The target is a putative pre-16S rRNA nuclease from bacteria.

Target sequence: MQEQPRILALDVGTKTIGVAVSDPLGITAQAVETIRRQSVTQDLAQLQRLVQLYNPERFVVGYPLSMSGAPGPQAQFVETFVEHLRGLELPIDYIDERLTTKQAATALIATGMRRDKRKAVIDQQAAVLILQSYLDRRSRRQAAPDAHQEP

Starting minibinder sequence: SLREGRRVIAALLAPRVMRLYKHFSPALRRAFKRYLRERIRRYPKEAGYPARLLLMMSREDDAAR

A model of the two together, with the target as the first chain:
Amino acid sequence: MQEQPRILALDVGTKTIGVAVSDPLGITAQAVETIRRQSVTQDLAQLQRLVQLYNPERFVVGYPLSMSGAPGPQAQFVETFVEHLRGLELPIDYIDERLTTKQAATALIATGMRRDKRKAVIDQQAAVLILQSYLDRRSRRQAAPDAHQEP
Amino acid sequence: SLREGRRVIAALLAPRVMRLYKHFSPALRRAFKRYLRERIRRYPKEAGYPARLLLMMSREDDAAR
Repeated sequence: MQEQPRILALDVGTKTIGVAVSDPLGITAQAVETIRRQSVTQDLAQLQRLVQLYNPERFVVGYPLSMSGAPGPQAQFVETFVEHLRGLELPIDYIDERLTTKQAATALIATGMRRDKRKAVIDQQAAVLILQSYLDRRSRRQAAPDAHQEP
Repeated sequence: SLREGRRVIAALLAPRVMRLYKHFSPALRRAFKRYLRERIRRYPKEAGYPARLLLMMSREDDAAR
């Protein structure tokens, strides 16, 4: 397995930015930290520090869609932050959070967890869920066709 | 609890990683486990997921013996 460039994923909120990073093989998403938002300038300085630490090839940002698939109520807020993020001169991809959020919710429901607790867990893990979704999608695009079917 | 919830999320994500890990050479398995241990050391508040992966990898390595 060849080493892969790192990827930083961001869960952009009004008060915090959750950060996750890919491993050097591009297989797993791991949490890094939660940035407490201060100002756009200070927030970007913190992200620049992480760029210097991990030397990532790109940012991946969760995009808030409604259940109908239209931009959700927070979409403009995220887009506004991303316009500032472009100043760090790395490619930025959006990732649809809905499938990963649904998968996480389904797993938590199976344990009998209450809805408010499920939401808290998902929000806390959002950056990791975002990045793992991106890595899984990339892995499928790179995988050989089903010609490797088992006997 | 929040701790229980994190375990559930880790259990959801870990099988995807393990499908790839099963095909790693012994040297790559050792290197990847070393990486995960360093993540736990550096980010102990986020240790649940890498710790679960290490447990699953230990069981996989024992089964290959």

All structures here are computed rather than measured, so every effect on binding is a prediction too.

## Step 1: F32K

Q: What does F32K, in the binder's second helix, do to the starting design?

A: Predicted affinity falls. F32 rests against the target's loop residues L25 and I27, whereas the lysine variant cannot be placed reliably on the target. A flexible, charged side chain is probably a poor partner for this hydrophobic patch. The starting design remains the baseline, the best design so far.

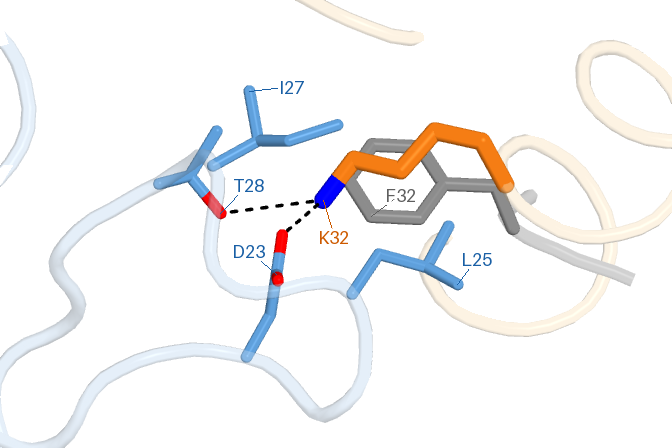
F32K near target D23, L25, I27 and T28, with the old side chain gray, the new one orange and target residues blue. The close-ups each come from a single predicted structure, whose polar contacts are dashed; the discussion ignores those that don't recur across predictions.

## Step 2: L2W

Q: How does L2W, at the start of the first helix, compare?

A: The modelled interaction is about as strong as before. L2 lies against target A120 and V121, while tryptophan leaves them and only grazes Q124. The extra bulk seems to buy nothing, and the baseline keeps leucine.

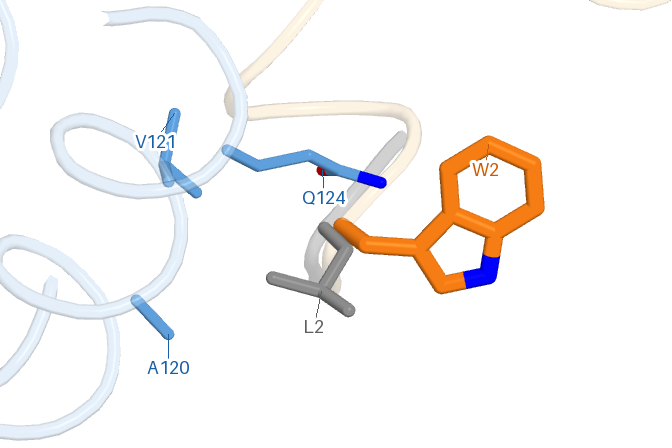
L2W with target A120, V121 and Q124.

## Step 3: R39Q

Q: What follows from R39Q, in the second helix?

A: Predicted affinity rises, and Q39 enters the baseline. Both side chains lean on Q30, in a target strand, so the contacts alone do not explain the gain. A shorter, neutral amide may simply sit more comfortably beside another glutamine.

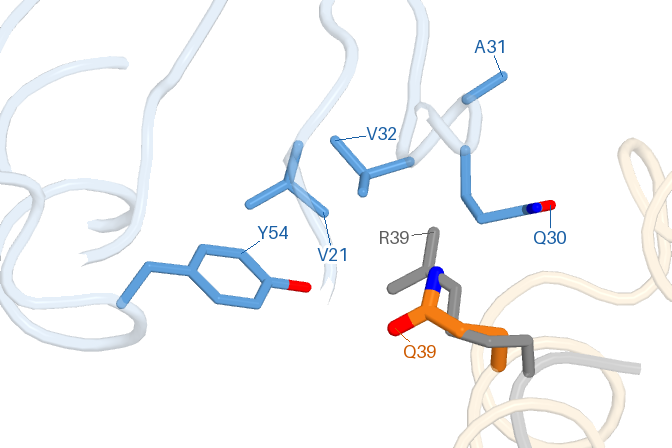
R39Q with target V21, Q30, A31, V32 and Y54.

## Step 4: S1V

Q: Does S1V, at the binder's N-terminus, make a difference?

A: The modelled interaction gets much weaker. S1 only brushes target M113, yet with valine there is no dependable bound arrangement. So light a contact does not account for so large a loss. Serine stays.

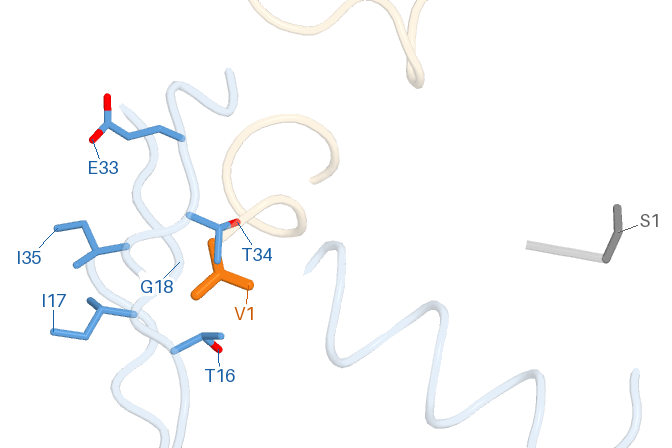
S1V, with the variant laid onto the earlier design's pose, near target T16, I17, G18, E33, T34 and I35.

## Step 5: F32H

Q: What happens with F32H?

A: Predicted affinity holds roughly steady. F32 nestles against target D23, L25, I27 and T28. Histidine stays against the first three and forms hydrogen bonds with D23 and T28. Elsewhere, binder R6 meets target Q125 and binder V17 meets target I27, while binder Y49 loses its hydrogen bond to T28.

Unlike lysine, histidine keeps a flat aromatic ring, which may be why it is tolerated. The baseline retains F32.

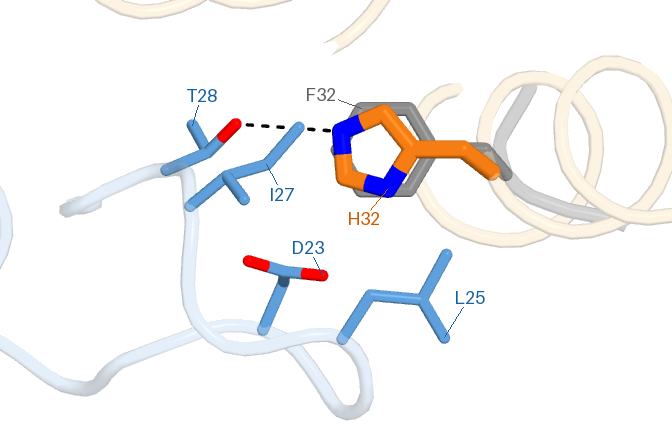
F32H with target D23, L25, I27 and T28.

## Step 6: K45G

Q: What is the effect of K45G, in a loop after the second helix?

A: The modelled interaction becomes much stronger, and G45 joins Q39 in the baseline. Neither lysine nor glycine has a lasting contact with the target, but the binder shifts position. Its Q39 now hydrogen-bonds to target Q30 instead of merely resting on it. Binder F32 moves off target D23, and binder Y43 loses a hydrogen bond to target Y54.

The effect appears indirect. Glycine allows backbone angles that other residues resist, which may let the binder settle into a better fit.

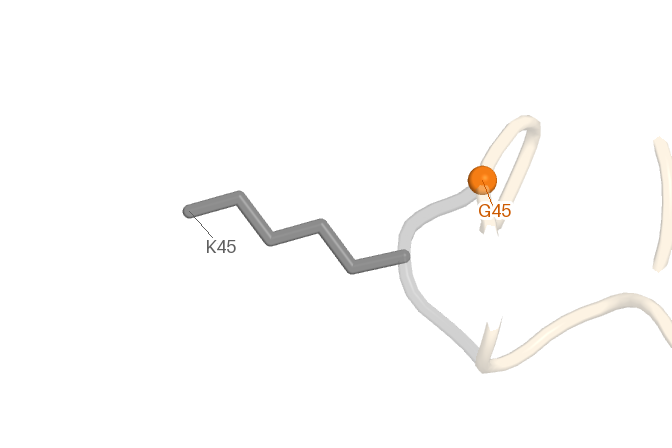
K45G, with the old binder laid onto the new pose and no target residue close enough to be drawn.

## Step 7: R16H

Q: How does the design fare with R16H, in the first helix?

A: Predicted affinity drops sharply, so R16 stays. Arginine forms a salt bridge with D136 on a target helix. Histidine, shorter and mostly uncharged, only touches that aspartate. The binder also shifts: its L20 meets target I27 and its F32 meets D23, but its Q39 slips from hydrogen bonding with Q30 to simple contact. Losing the charge pair is a likely cause of the drop.

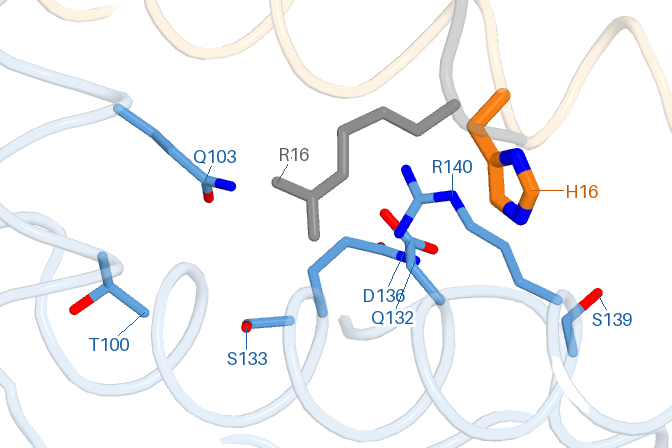
R16H with target Q103, Q132, D136, S139 and R140.

## Step 8: Y43E

Q: What comes of Y43E, in the loop following the second helix?

A: There is little change in the modelled interaction. Y43 only skims target Q30, and glutamate finds no steady partner. This position seems to contribute little in the current pose, and the baseline is unchanged.

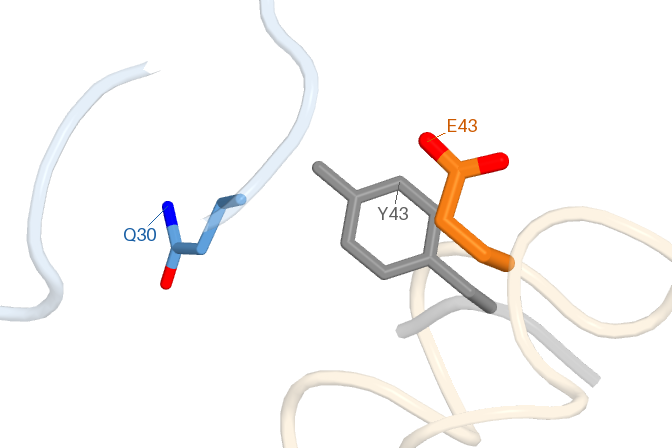
Y43E with target Q30.

## Step 9: Q39R

Q: What does Q39R, restoring the starting residue, do now that G45 is present?

A: It makes the modelled interaction far weaker. Glutamine hydrogen-bonds to target Q30, whereas arginine lies against Q30 and bonds to the backbone of target A31. Binder V17 and L20 gain contact with target I27, and binder L28 with target M1, but these do not compensate.

Glutamine is thus favored over arginine with or without G45, perhaps because its amide matches Q30 in reach and bonding. It remains in the baseline.

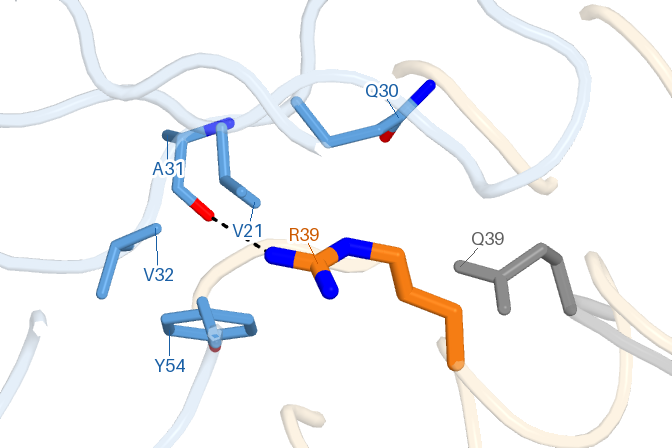
Q39R with target V21, Q30, A31, V32 and Y54.

## Step 10: Q39Y

Q: And how does Q39Y compare with the baseline?

A: Predicted affinity falls steeply, and Q39 is kept. Like arginine, tyrosine rests on target Q30 and hydrogen-bonds to the backbone of target A31, giving up the bond to Q30. Two chemically different large residues make the same trade, which suggests that the choice of hydrogen-bond partner matters here.

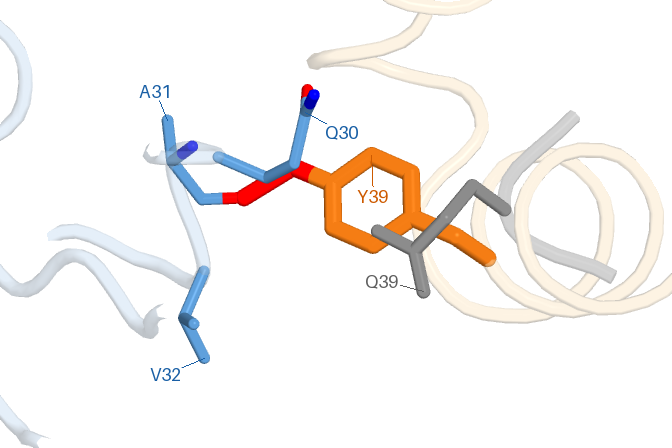
Q39Y, with the old binder laid onto the new pose, near target Q30, A31 and V32.

## Step 11: A31E

Q: What does A31E, in the binder's second helix, bring?

A: The modelled interaction weakens. Alanine touches target M1, and glutamate reaches both M1 and L25. These are hydrophobic side chains with nothing to offer a carboxylate, so the wider contact may come at the cost of shielding a charge from water. The baseline keeps alanine.

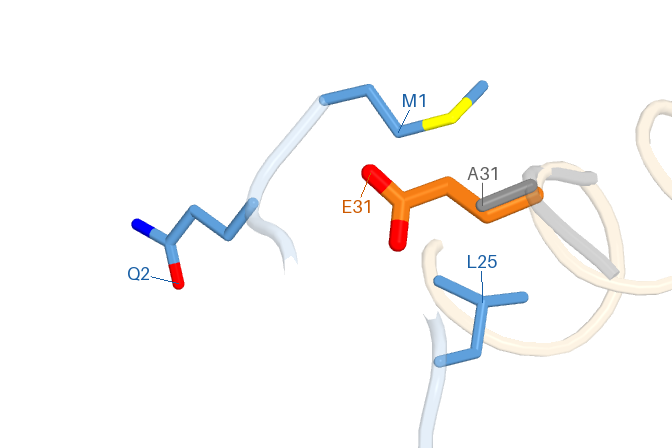
Binder mutation A31E with target M1, Q2 and L25.

## Step 12: F32L

Q: How does F32L play out?

A: A large fall in predicted affinity follows, so F32 stays. Phenylalanine covers target L25, I27 and T28, while leucine misses T28. Contacts change farther away too. Binder L2 leaves target A120, binder R6 leaves target Q124, and binder Q39 loses its hydrogen bond to Q30. Binder L28, E46 and Y49 pick up target M1, A31 and V128, respectively.

With histidine tolerated and both lysine and leucine disfavored, ring shape seems to matter more here than hydrophobicity alone.

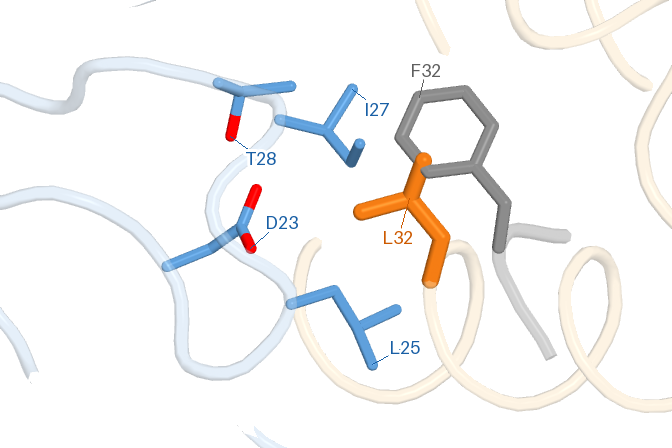
F32L with target D23, L25, I27 and T28.

## Step 13: A27S

Q: Does A27S, early in the second helix, change anything?

A: Predicted affinity stays about level. Alanine has no persistent contact with the target, and serine just brushes target Q2. A small polar group at the rim of the interface appears to matter little, and the mutation is not carried forward.

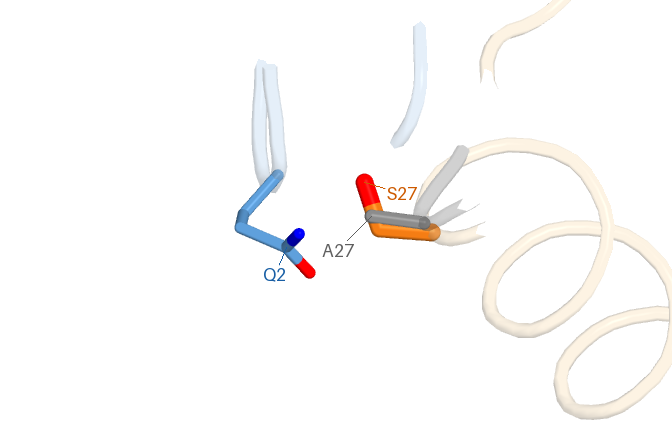
A27S with target Q2.

## Step 14: R16Y

Q: What is the result of R16Y?

A: The modelled interaction is much weaker. Arginine pairs with target D136, while the tyrosine variant has no trustworthy placement on the target. Neither tyrosine nor histidine supplies a full positive charge on a long, flexible arm, which supports the idea that this site needs one. R16 remains.

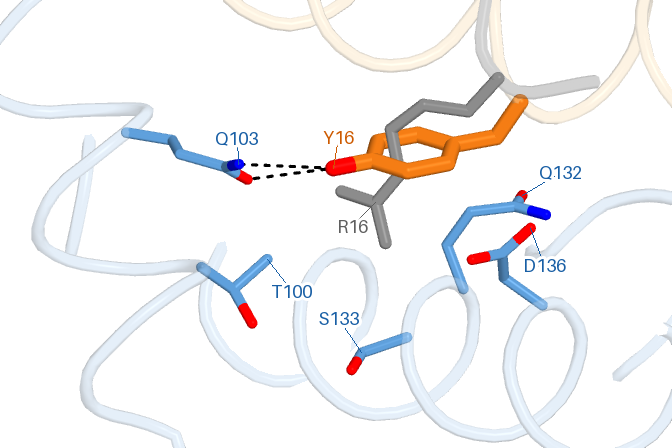
R16Y with target T100, Q103, Q132, S133 and D136.

## Step 15: L20R

Q: What happens with L20R, late in the first helix?

A: The modelled interaction gets stronger, and R20 joins Q39 and G45 in the baseline. Leucine simply rests on target S139. Arginine keeps that contact, lies along target I27, and hydrogen-bonds to both S139 and the backbone of target G26.

It therefore links a target helix to a target loop. The gain plausibly comes from a long aliphatic stem that can pack and a tip that can donate hydrogen bonds.

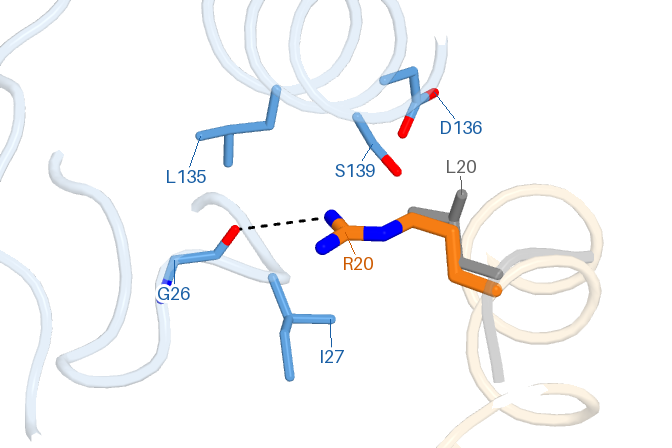
L20R with target G26, I27, L135, D136 and S139.

## Step 16: R20Y

Q: Where does R20Y take the design?

A: Predicted affinity falls a long way. Tyrosine only grazes target S139, losing arginine's contact with I27 and its hydrogen bonds to G26 and S139. Binder I9 also parts from target L129. A rigid ring probably cannot follow arginine's path between helix and loop, so the baseline holds on to R20.

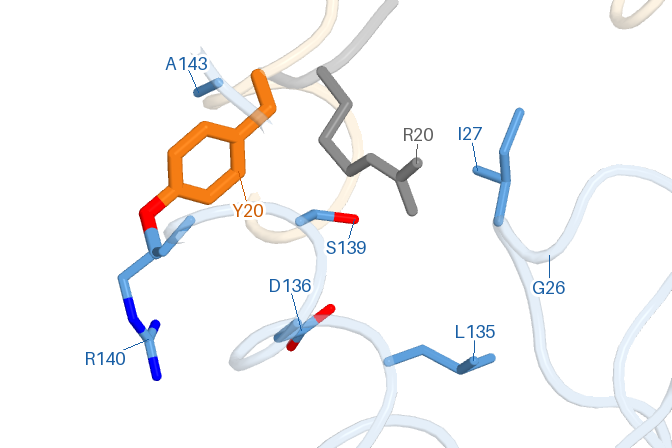
R20Y with target G26, I27, D136, S139 and R140.

## Step 17: V8E

Q: How does V8E, in the first helix, affect the design?

A: It lowers predicted affinity, and V8 is retained. Valine fits against A107, L108 and T111 on a target helix. Glutamate keeps L108 but trades the others for M113. Binder R20 gains a hydrogen bond to the backbone of target I27, while binder L2, I9 and A31 lose touch with target A120, L108 and L25, respectively. A charge on this largely nonpolar surface likely disturbs the packing.

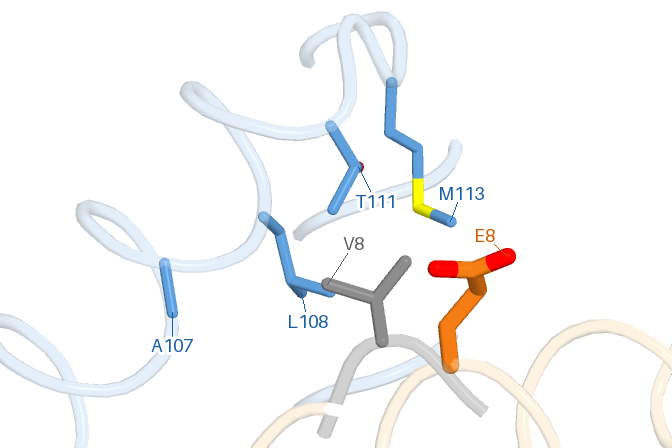
V8E with target A107, L108, T111 and M113.

## Step 18: L12M

Q: What does L12M, a turn farther along that helix, do?

A: The strength of the modelled interaction is essentially unchanged. Leucine sits against target Q103 and A104. Methionine keeps both and extends to A107, while binder I9 loses contact with target L129. Either hydrophobic side chain seems to serve, and the baseline keeps L12.

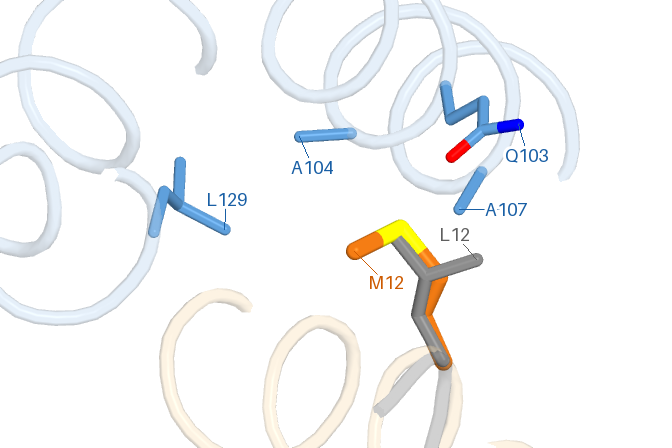
L12M with target Q103, A104, A107 and L129.

## The resulting design

The best design overall carries R39Q, K45G and L20R. Its predicted affinity is far higher than that of the starting design, and its interface is modelled with confidence.

Final sequence: SLREGRRVIAALLAPRVMRRYKHFSPALRRAFKRYLREQIRRYPGEAGYPARLLLMMSREDDAAR

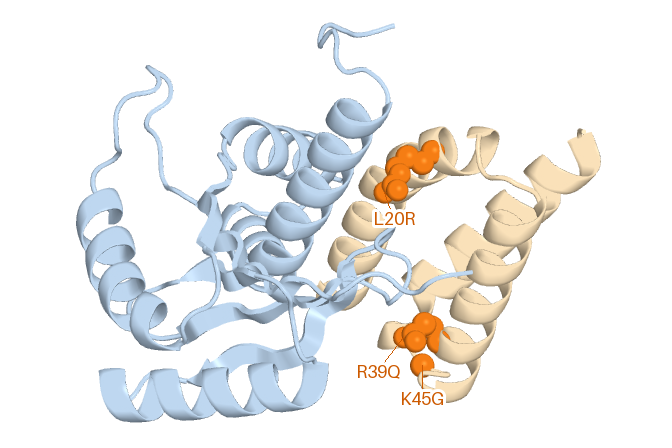
The whole final complex, with the target pale blue, the binder pale orange and the side chains that differ from the start shown as orange spheres.

## What this target wants from a binder

The predictions favor a hydrophobic face on the binder's first helix, laid against the target's helices. Binder V8 meets target A107, L108 and T111, and position 12 accepts leucine or methionine beside Q103 and A104. Binder I9 and L13 fill out this face near target V121, L129 and Q132, although neither was varied.

Farther along, they favor arginine at positions 16 and 20. R16 pairs with target D136 in earlier baselines and hydrogen-bonds to target Q103 in the final model. R20 spans the gap from target S139 to G26 and I27.

On the second helix, they favor an aromatic ring at position 32, phenylalanine or histidine, over the target loop around L25 and I27. Alanine is preferred at position 31, and glutamine at 39, where it hydrogen-bonds to target Q30. Glycine at 45 helps without steadily touching the target, while positions 2, 27 and 43 tolerate the mutations tried.

The predictions argue against glutamate at 8 or 31, lysine or leucine at 32, histidine or tyrosine at 16, tyrosine at 20, and arginine or tyrosine at 39. They also disfavor valine at position 1, for reasons the contacts leave unclear.